A nanobody against ribosomal protein uL29

The site on uL29, a large ribosomal subunit protein from the Parcubacteria group, posed a problem of mixed chemistry. Its largely helical surface set the nonpolar side chains of L18, F57, A61, L67 and L68 among acidic, basic and amide groups. A binder had to cover the former while allowing for the cost of stripping water from the latter.

Target sequence: MKNKELKVKTDQELELSLKEFREKLRKLNFDLAEKKLKNVGEISESRKTIARILTLFRQRAKEGQVLLRKNASEGQAILNKQHGKK

Starting nanobody: QVQLQESGGGLVQPGGSLRLSCAASGRTISGSRASWFRQAPGKEREFVAVAYSSDSITFYADSVQGRFTVSRDDAKNTVYLQMNSLKPEDTAVYYCAIVEQYSPSSYSVYWGQGTQVTVSS

Predicted structure:
Amino acid sequence: MKNKELKVKTDQELELSLKEFREKLRKLNFDLAEKKLKNVGEISESRKTIARILTLFRQRAKEGQVLLRKNASEGQAILNKQHGKK
Amino acid sequence: QVQLQESGGGLVQPGGSLRLSCAASGRTISGSRASWFRQAPGKEREFVAVAYSSDSITFYADSVQGRFTVSRDDAKNTVYLQMNSLKPEDTAVYYCAIVEQYSPSSYSVYWGQGTQVTVSS
């Protein structure tokens, strides 16, 4: 799954996707061990997707640190803020 | 609206432990990002830890990594910060923050009142 598709997801949706891709990777590794996996590149692509999701969480945490610090200094204003560009 | 109440702060000796609690009311925090920040005298408020909508995805400031553990109990509508191996440098007012996300770009931020942690011999 590409970054464009991941970036439009909420934190909850990303957590669900992470669980799904971890389960997919587990099944792919099982199929590989049983010599039933035709396209071993699916393992690599699933690992890449998992890594992209975890990187996005770290980036959102860093952006959230800046937002929350600014919010604290500006009092109790509720802010609408986009997580990254579109 | 979410209202947040921190507790569990106090005076502790270096090497000691404390567990902070942040009780939320008004709405469930399930699905929300929960963070801890702290502010020492004369310093800006700094990030300590974050738990995403579950505590399976967590991040920590480098200064507390390995010593602090953030967790949450959504059934009790509460966020925790377990602080071990405390140092004088950890002395600060600790604040809980909840980010309620409606879409990738739309959210509300709620802060607690803070609880004082003092690490001194």

Residues were numbered sequentially along each chain, without an antibody numbering scheme. At the start, the nanobody's CDR2 loop lay against target E15, F57 and A61, while CDR3 and the framework surrounded target L68. All structures and outcomes here were computed, so they are predictions of binding from a model's assessment of the interface, not measurements.

1. The mutation S to N at position 53, in CDR2, left the design about level by the score. The serine had hydrogen-bonded to target E15 through both backbone and side chain, and asparagine kept only the backbone bond. The hydroxyl apparently added little, as is common where water competes for an exposed carboxylate. The starting design was retained.

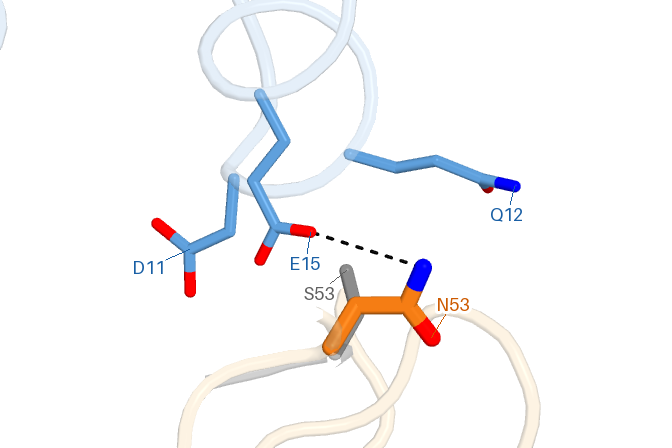
S to N at position 53 is shown near target D11, Q12 and E15, with the old side chain gray, the new one orange and target residues blue. Each close-up shows one of several predicted models, with close polar atoms joined by dashes; the description keeps to bonds found in a majority of the models.

2. Changing R to Y at position 33, in CDR1, was computed to be unfavorable. The arginine had formed a salt bridge with target D11, which a neutral ring could not reproduce. The mutant had no reliable docked structure, however, so the effects of charge and shape could not be separated. It was discarded.

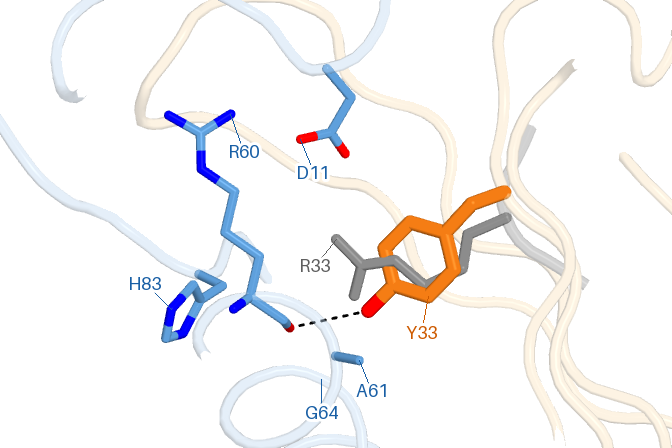
R to Y at position 33 is shown with target D11, R60, A61 and G64.

3. This mutant combined S to G at position 53, in CDR2, with V to I at position 109, in CDR3, and the predicted effect was positive. Glycine gave up both hydrogen bonds to target E15 and only grazed it. Isoleucine, one carbon larger than valine, kept target L68 and N71 and also reached L67. Added nonpolar contact was a plausible cause, but neither mutation was tested alone. Both entered the best design so far.

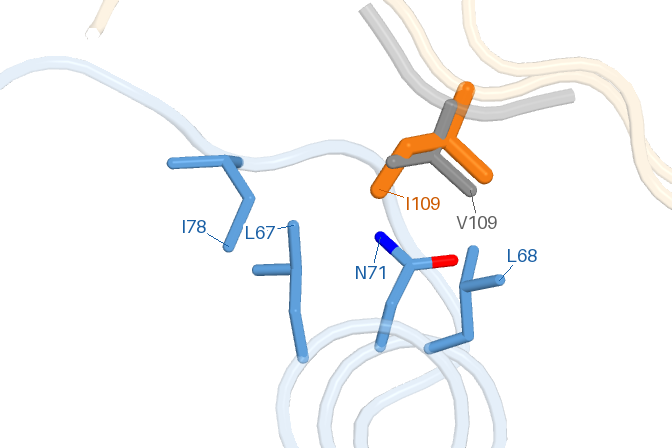
V to I at position 109 is shown with target L67, L68 and N71.

4. The mutation S to D at position 35, in CDR1, was expected to enhance affinity. Serine had scarcely reached target L68, whereas aspartate rested against it. A carboxylate is an odd partner for leucine, and the benefit may have been indirect: binder R33 left its salt bridge with target D11, lay against A61 and G64, and hydrogen-bonded to the A61 backbone. The new charge may have helped to reorient the arginine. D35 was carried forward.

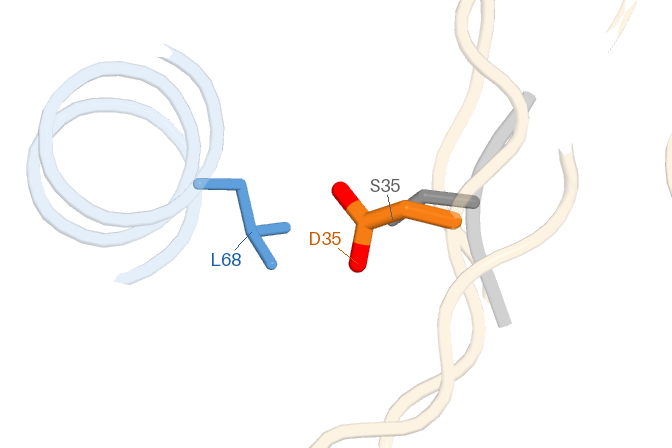
S to D at position 35 is shown beside target L68.

5. With I to E at position 109, the mutant was far inferior by the score. Glutamate kept target L68 and N71, reached K81 and H83, and made hydrogen bonds with N71, H83 and the K81 backbone. It lost L67, however, and binder W111 lost its bond to N71. The new polar contacts probably could not repay the cost of placing a charge against a leucine patch. Isoleucine stayed.

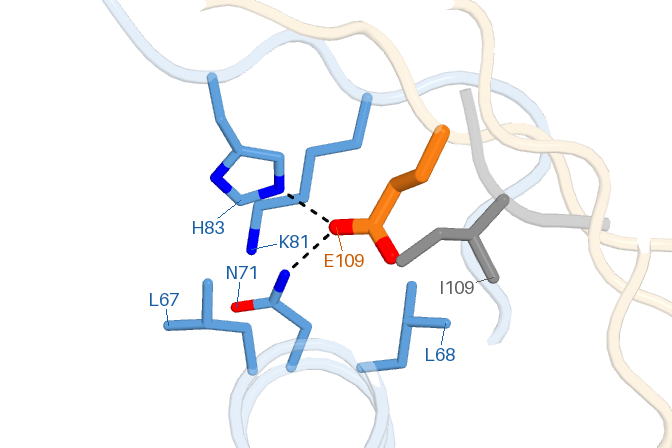
I to E at position 109 is shown with target L67, L68, N71, K81 and H83.

6. Replacing Y with F at position 52, in CDR2, was computed to be favorable. The tyrosine had by then been hydrogen-bonded to the target backbone at R60 and A61. Phenylalanine lacked those bonds but kept the contacts with D11, F57, R60 and A61. Nonpolar bulk seemed to be the useful feature, and the hydroxyl may have cost more to desolvate than it returned. This mutant became the best design so far.

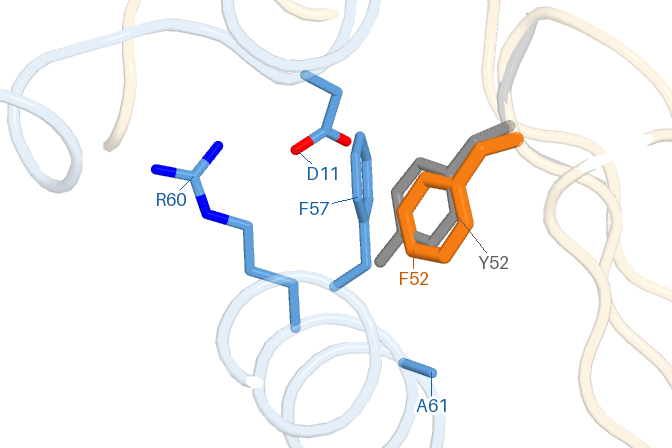
Y to F at position 52 is shown with target D11, F57, R60 and A61.

7. The mutation F to M at position 52 had an essentially neutral predicted effect. Methionine lost target D11 but still covered F57, R60 and A61, suggesting that a flexible hydrophobic chain could stand in for the ring. Phenylalanine was kept.

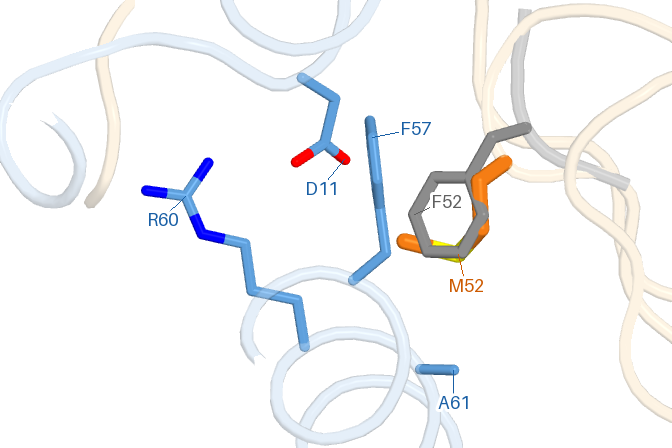
F to M at position 52 is shown with target D11, F57, R60 and A61.

8. Changing P to A at position 104, in CDR3, made little difference by the score. Both residues rested on target V8, so neither this contact nor the loop's placement appeared to need the rigid proline ring. The mutation was not adopted.

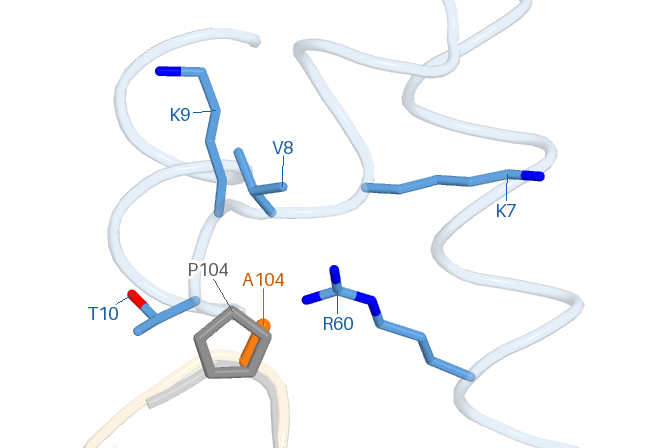
P to A at position 104 is shown near target V8, K9 and T10.

9. Together, F to D at position 52 and G to A at position 53 were expected to reduce affinity greatly. Phenylalanine had covered the target surface around F57 and A61, and glycine had brushed E15, but the mutant could not be placed with confidence. A short, charged residue at a hydrophobic contact, close to acidic target D11, was the likelier cause, although alanine was not tested separately. Both were dropped.

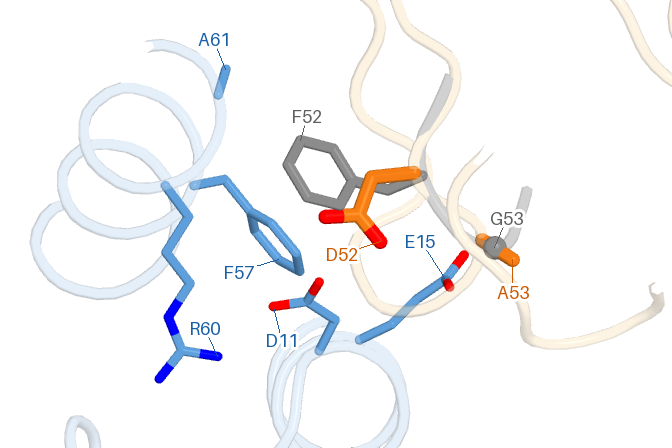
F to D at position 52 and G to A at position 53 are laid onto the earlier design's pose, near target D11, E15, F57 and A61.

10. The pairing of G to S at position 31, in CDR1, with P to M at position 104 was computed to be roughly neutral. Serine lost the backbone hydrogen bond that glycine had made to target Q12, while methionine extended from V8 to K9, T10 and R60. Binder D55 gained a backbone bond to target E15 but also brought its like charge close. These changes may have been individually minor or may have cancelled. Neither mutation was kept.

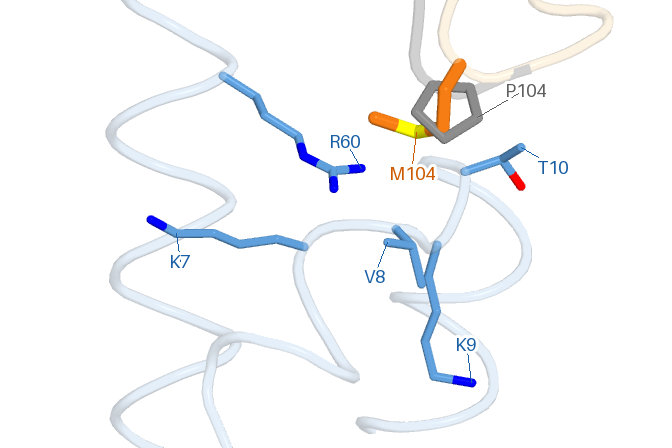
P to M at position 104 is shown with target V8, K9, T10 and R60.

11. For A to W at position 97, at the base of CDR3, the predicted effect was strongly negative. Alanine had only skimmed target L68. Tryptophan pressed on L68 and A72, and the nanobody shifted: its W111 left target L68 and met Q76, its F37 lost target R69, and its R33 lost target G64. The indole was apparently too large to fit without displacing its neighbors. Alanine remained.

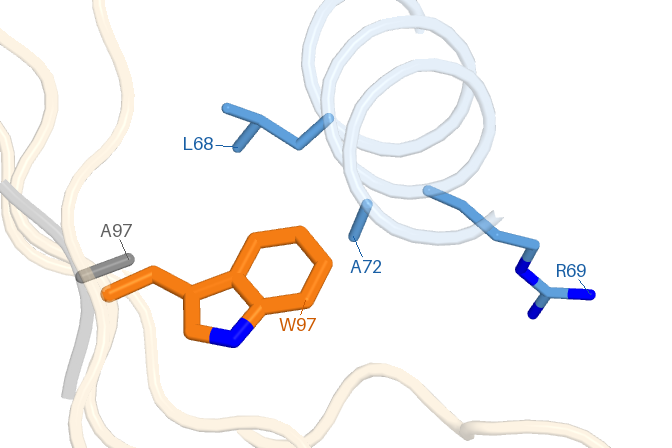
A to W at position 97 is shown with target L68, R69 and A72.

12. A mutant carrying F to I at position 59, in CDR2, and V to Y at position 99, in CDR3, was inferior by the score. Isoleucine held target R58 and A61 but lost F57, while tyrosine lay on L67 instead of L68. Binder P104 also slid from target V8 to T10. Two hydrophobic contacts had thus been disturbed at once, and either could have been responsible. The mutant was set aside.

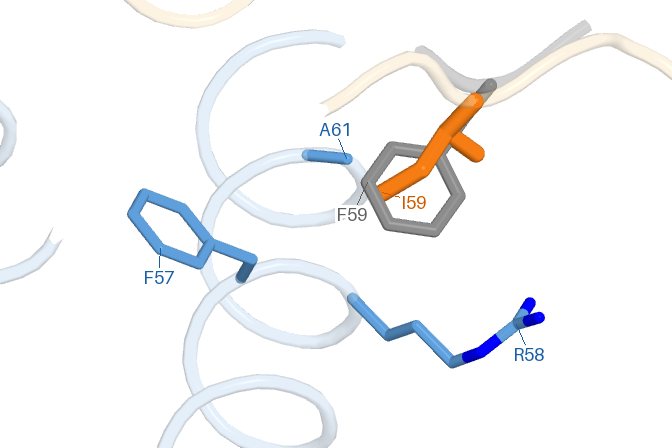
F to I at position 59 is shown with target F57, R58 and A61.

13. The mutation Y to W at position 102, in CDR3, left predicted affinity about the same. Neither ring made a lasting contact with the target, so the larger one presumably had nothing more to bury. Tyrosine was retained.

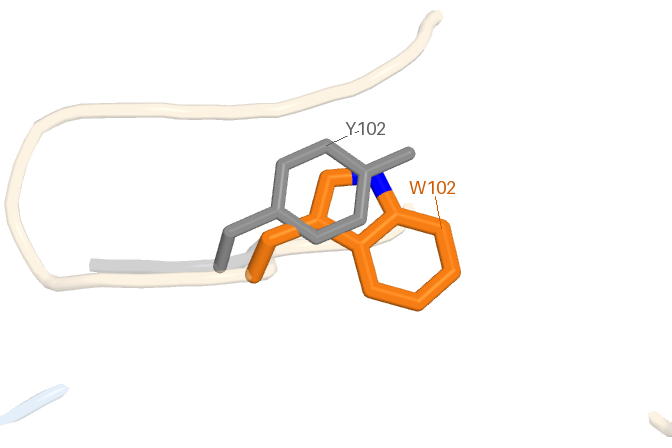
Y to W at position 102 is shown, with no target residue close enough to be drawn.

14. With S to G at position 54, in CDR2, the design was comparable by the score. The serine's backbone and side-chain hydrogen bonds to target E15 gave way to a glancing contact. As at position 53, bonds to this glutamate seemed dispensable. The best design so far was unchanged.

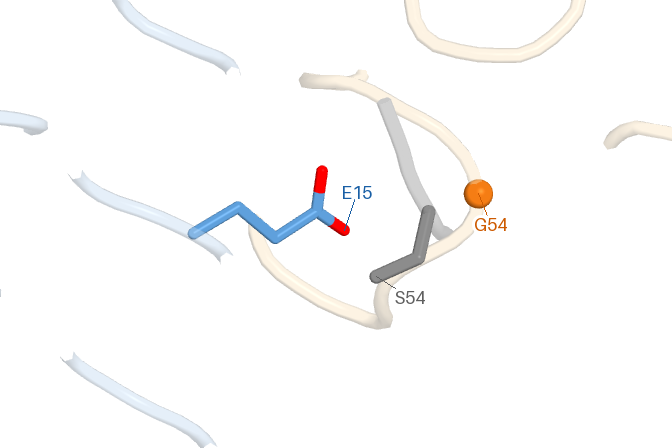
S to G at position 54 is shown beside target E15.

15. Shortening I to V at position 57, in CDR2, had no appreciable predicted effect. Valine lost target E15 and L18 but stayed against F57, which suggested that the two outer contacts contributed little. Isoleucine was left in place.

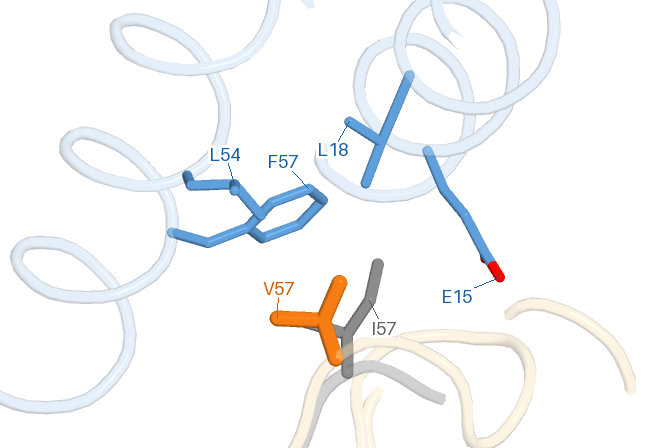
I to V at position 57 is shown with target E15, L18 and F57.

16. The mutation P to W at position 104 was computed to be neither favorable nor unfavorable. Despite its size, tryptophan contacted only target V8, as proline had. Its tolerance, like that of alanine, pointed to an open edge of the interface. Proline stayed.

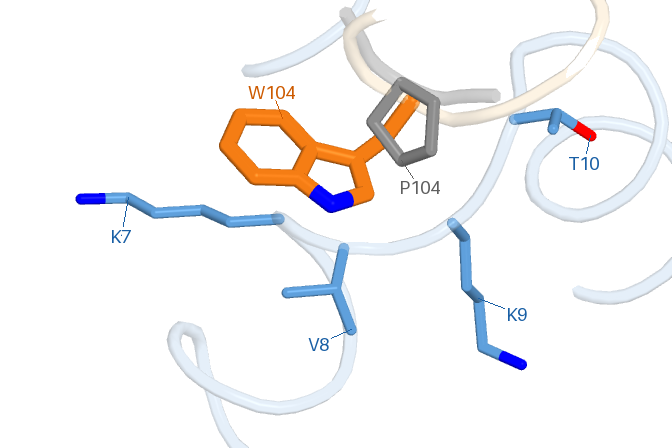
P to W at position 104 is shown near target V8, K9 and T10.

17. Combining F to H at position 59 with S to W at position 103, in CDR3, was expected to reduce affinity. The smaller, more polar histidine kept target R58 and A61 but lost F57. Tryptophan merely brushed K9 and T10, much as serine had brushed T10, and binder P104 lost target V8. The loss of F57 echoed mutant 12 and hinted at a useful aromatic pairing, although a second mutation again clouded the inference. Neither was adopted.

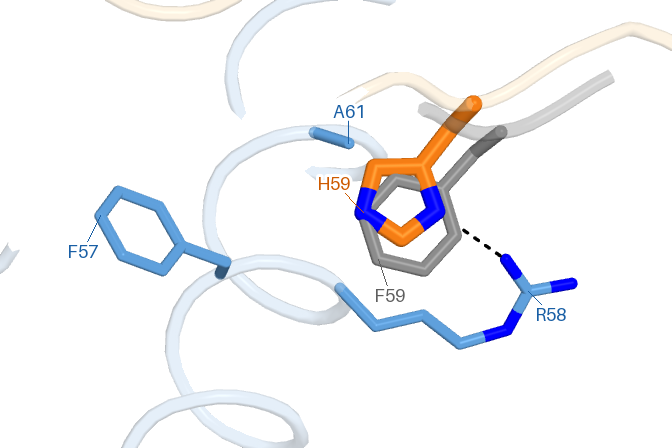
F to H at position 59 is shown with target F57, R58 and A61.

18. For R to N at position 33 together with Q to K at position 101, in CDR3, the predicted effect was negative. Arginine had hydrogen-bonded to the target backbone at R60 and A61 and lain against A61 and G64, whereas the shorter asparagine only grazed D11. Lysine formed a salt bridge with D11 in place of glutamine's contact with T10 and bond to the D11 backbone, and binder P104 again lost target V8. The new ion pair apparently did not offset these losses, which could not be weighed separately. Both mutations were rejected.

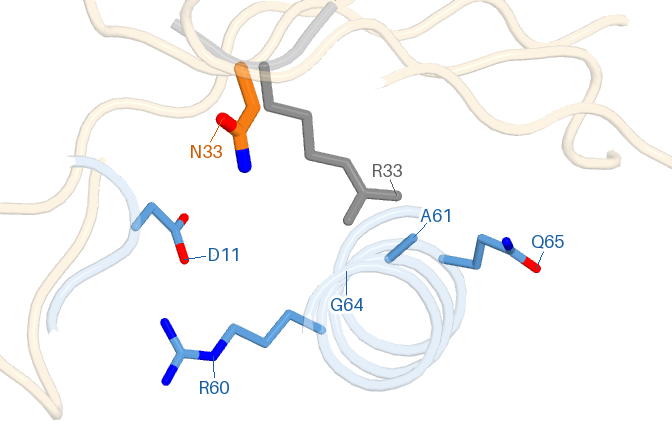
R to N at position 33 is shown with target D11, R60, A61 and G64.

The best design overall was mutant 6, which carried S to D at position 35, Y to F at position 52, S to G at position 53 and V to I at position 109. It was far superior to the start by the score, and its interface was predicted with confidence.

Final nanobody: QVQLQESGGGLVQPGGSLRLSCAASGRTISGSRADWFRQAPGKEREFVAVAFGSDSITFYADSVQGRFTVSRDDAKNTVYLQMNSLKPEDTAVYYCAIVEQYSPSSYSIYWGQGTQVTVSS

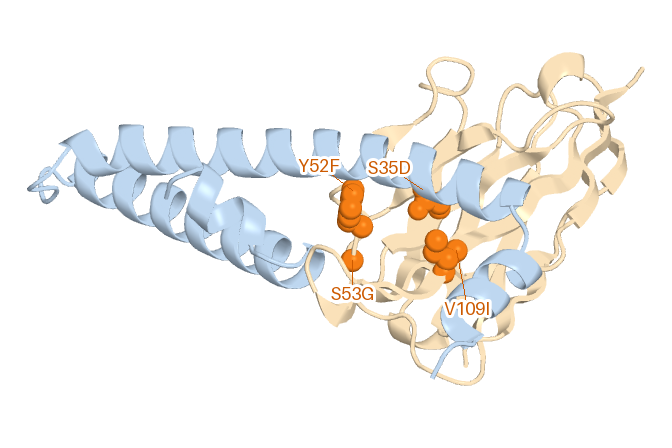
The final complex is shown with the target pale blue, the binder pale orange and the side chains that differ from the start as orange spheres.

The predictions favored nonpolar coverage of two target patches. Around target F57 and A61, they favored phenylalanine or methionine at binder position 52 and, less certainly, phenylalanine at 59, with isoleucine or valine serving at 57. Around target L67 and L68, they favored isoleucine at 109 and a small residue at 97, alongside binder V99, F37 and W111, whose individual contributions were not isolated. The preferred polar arrangement was aspartate at 35 with arginine at 33 reaching the target backbone. Positions 53, 54, 102 and 104 tolerated changes, and hydrogen bonds to target E15 appeared optional. The changes to avoid were an acidic residue at 109 and probably at 52, great bulk at 97, and replacement of the arginine at 33.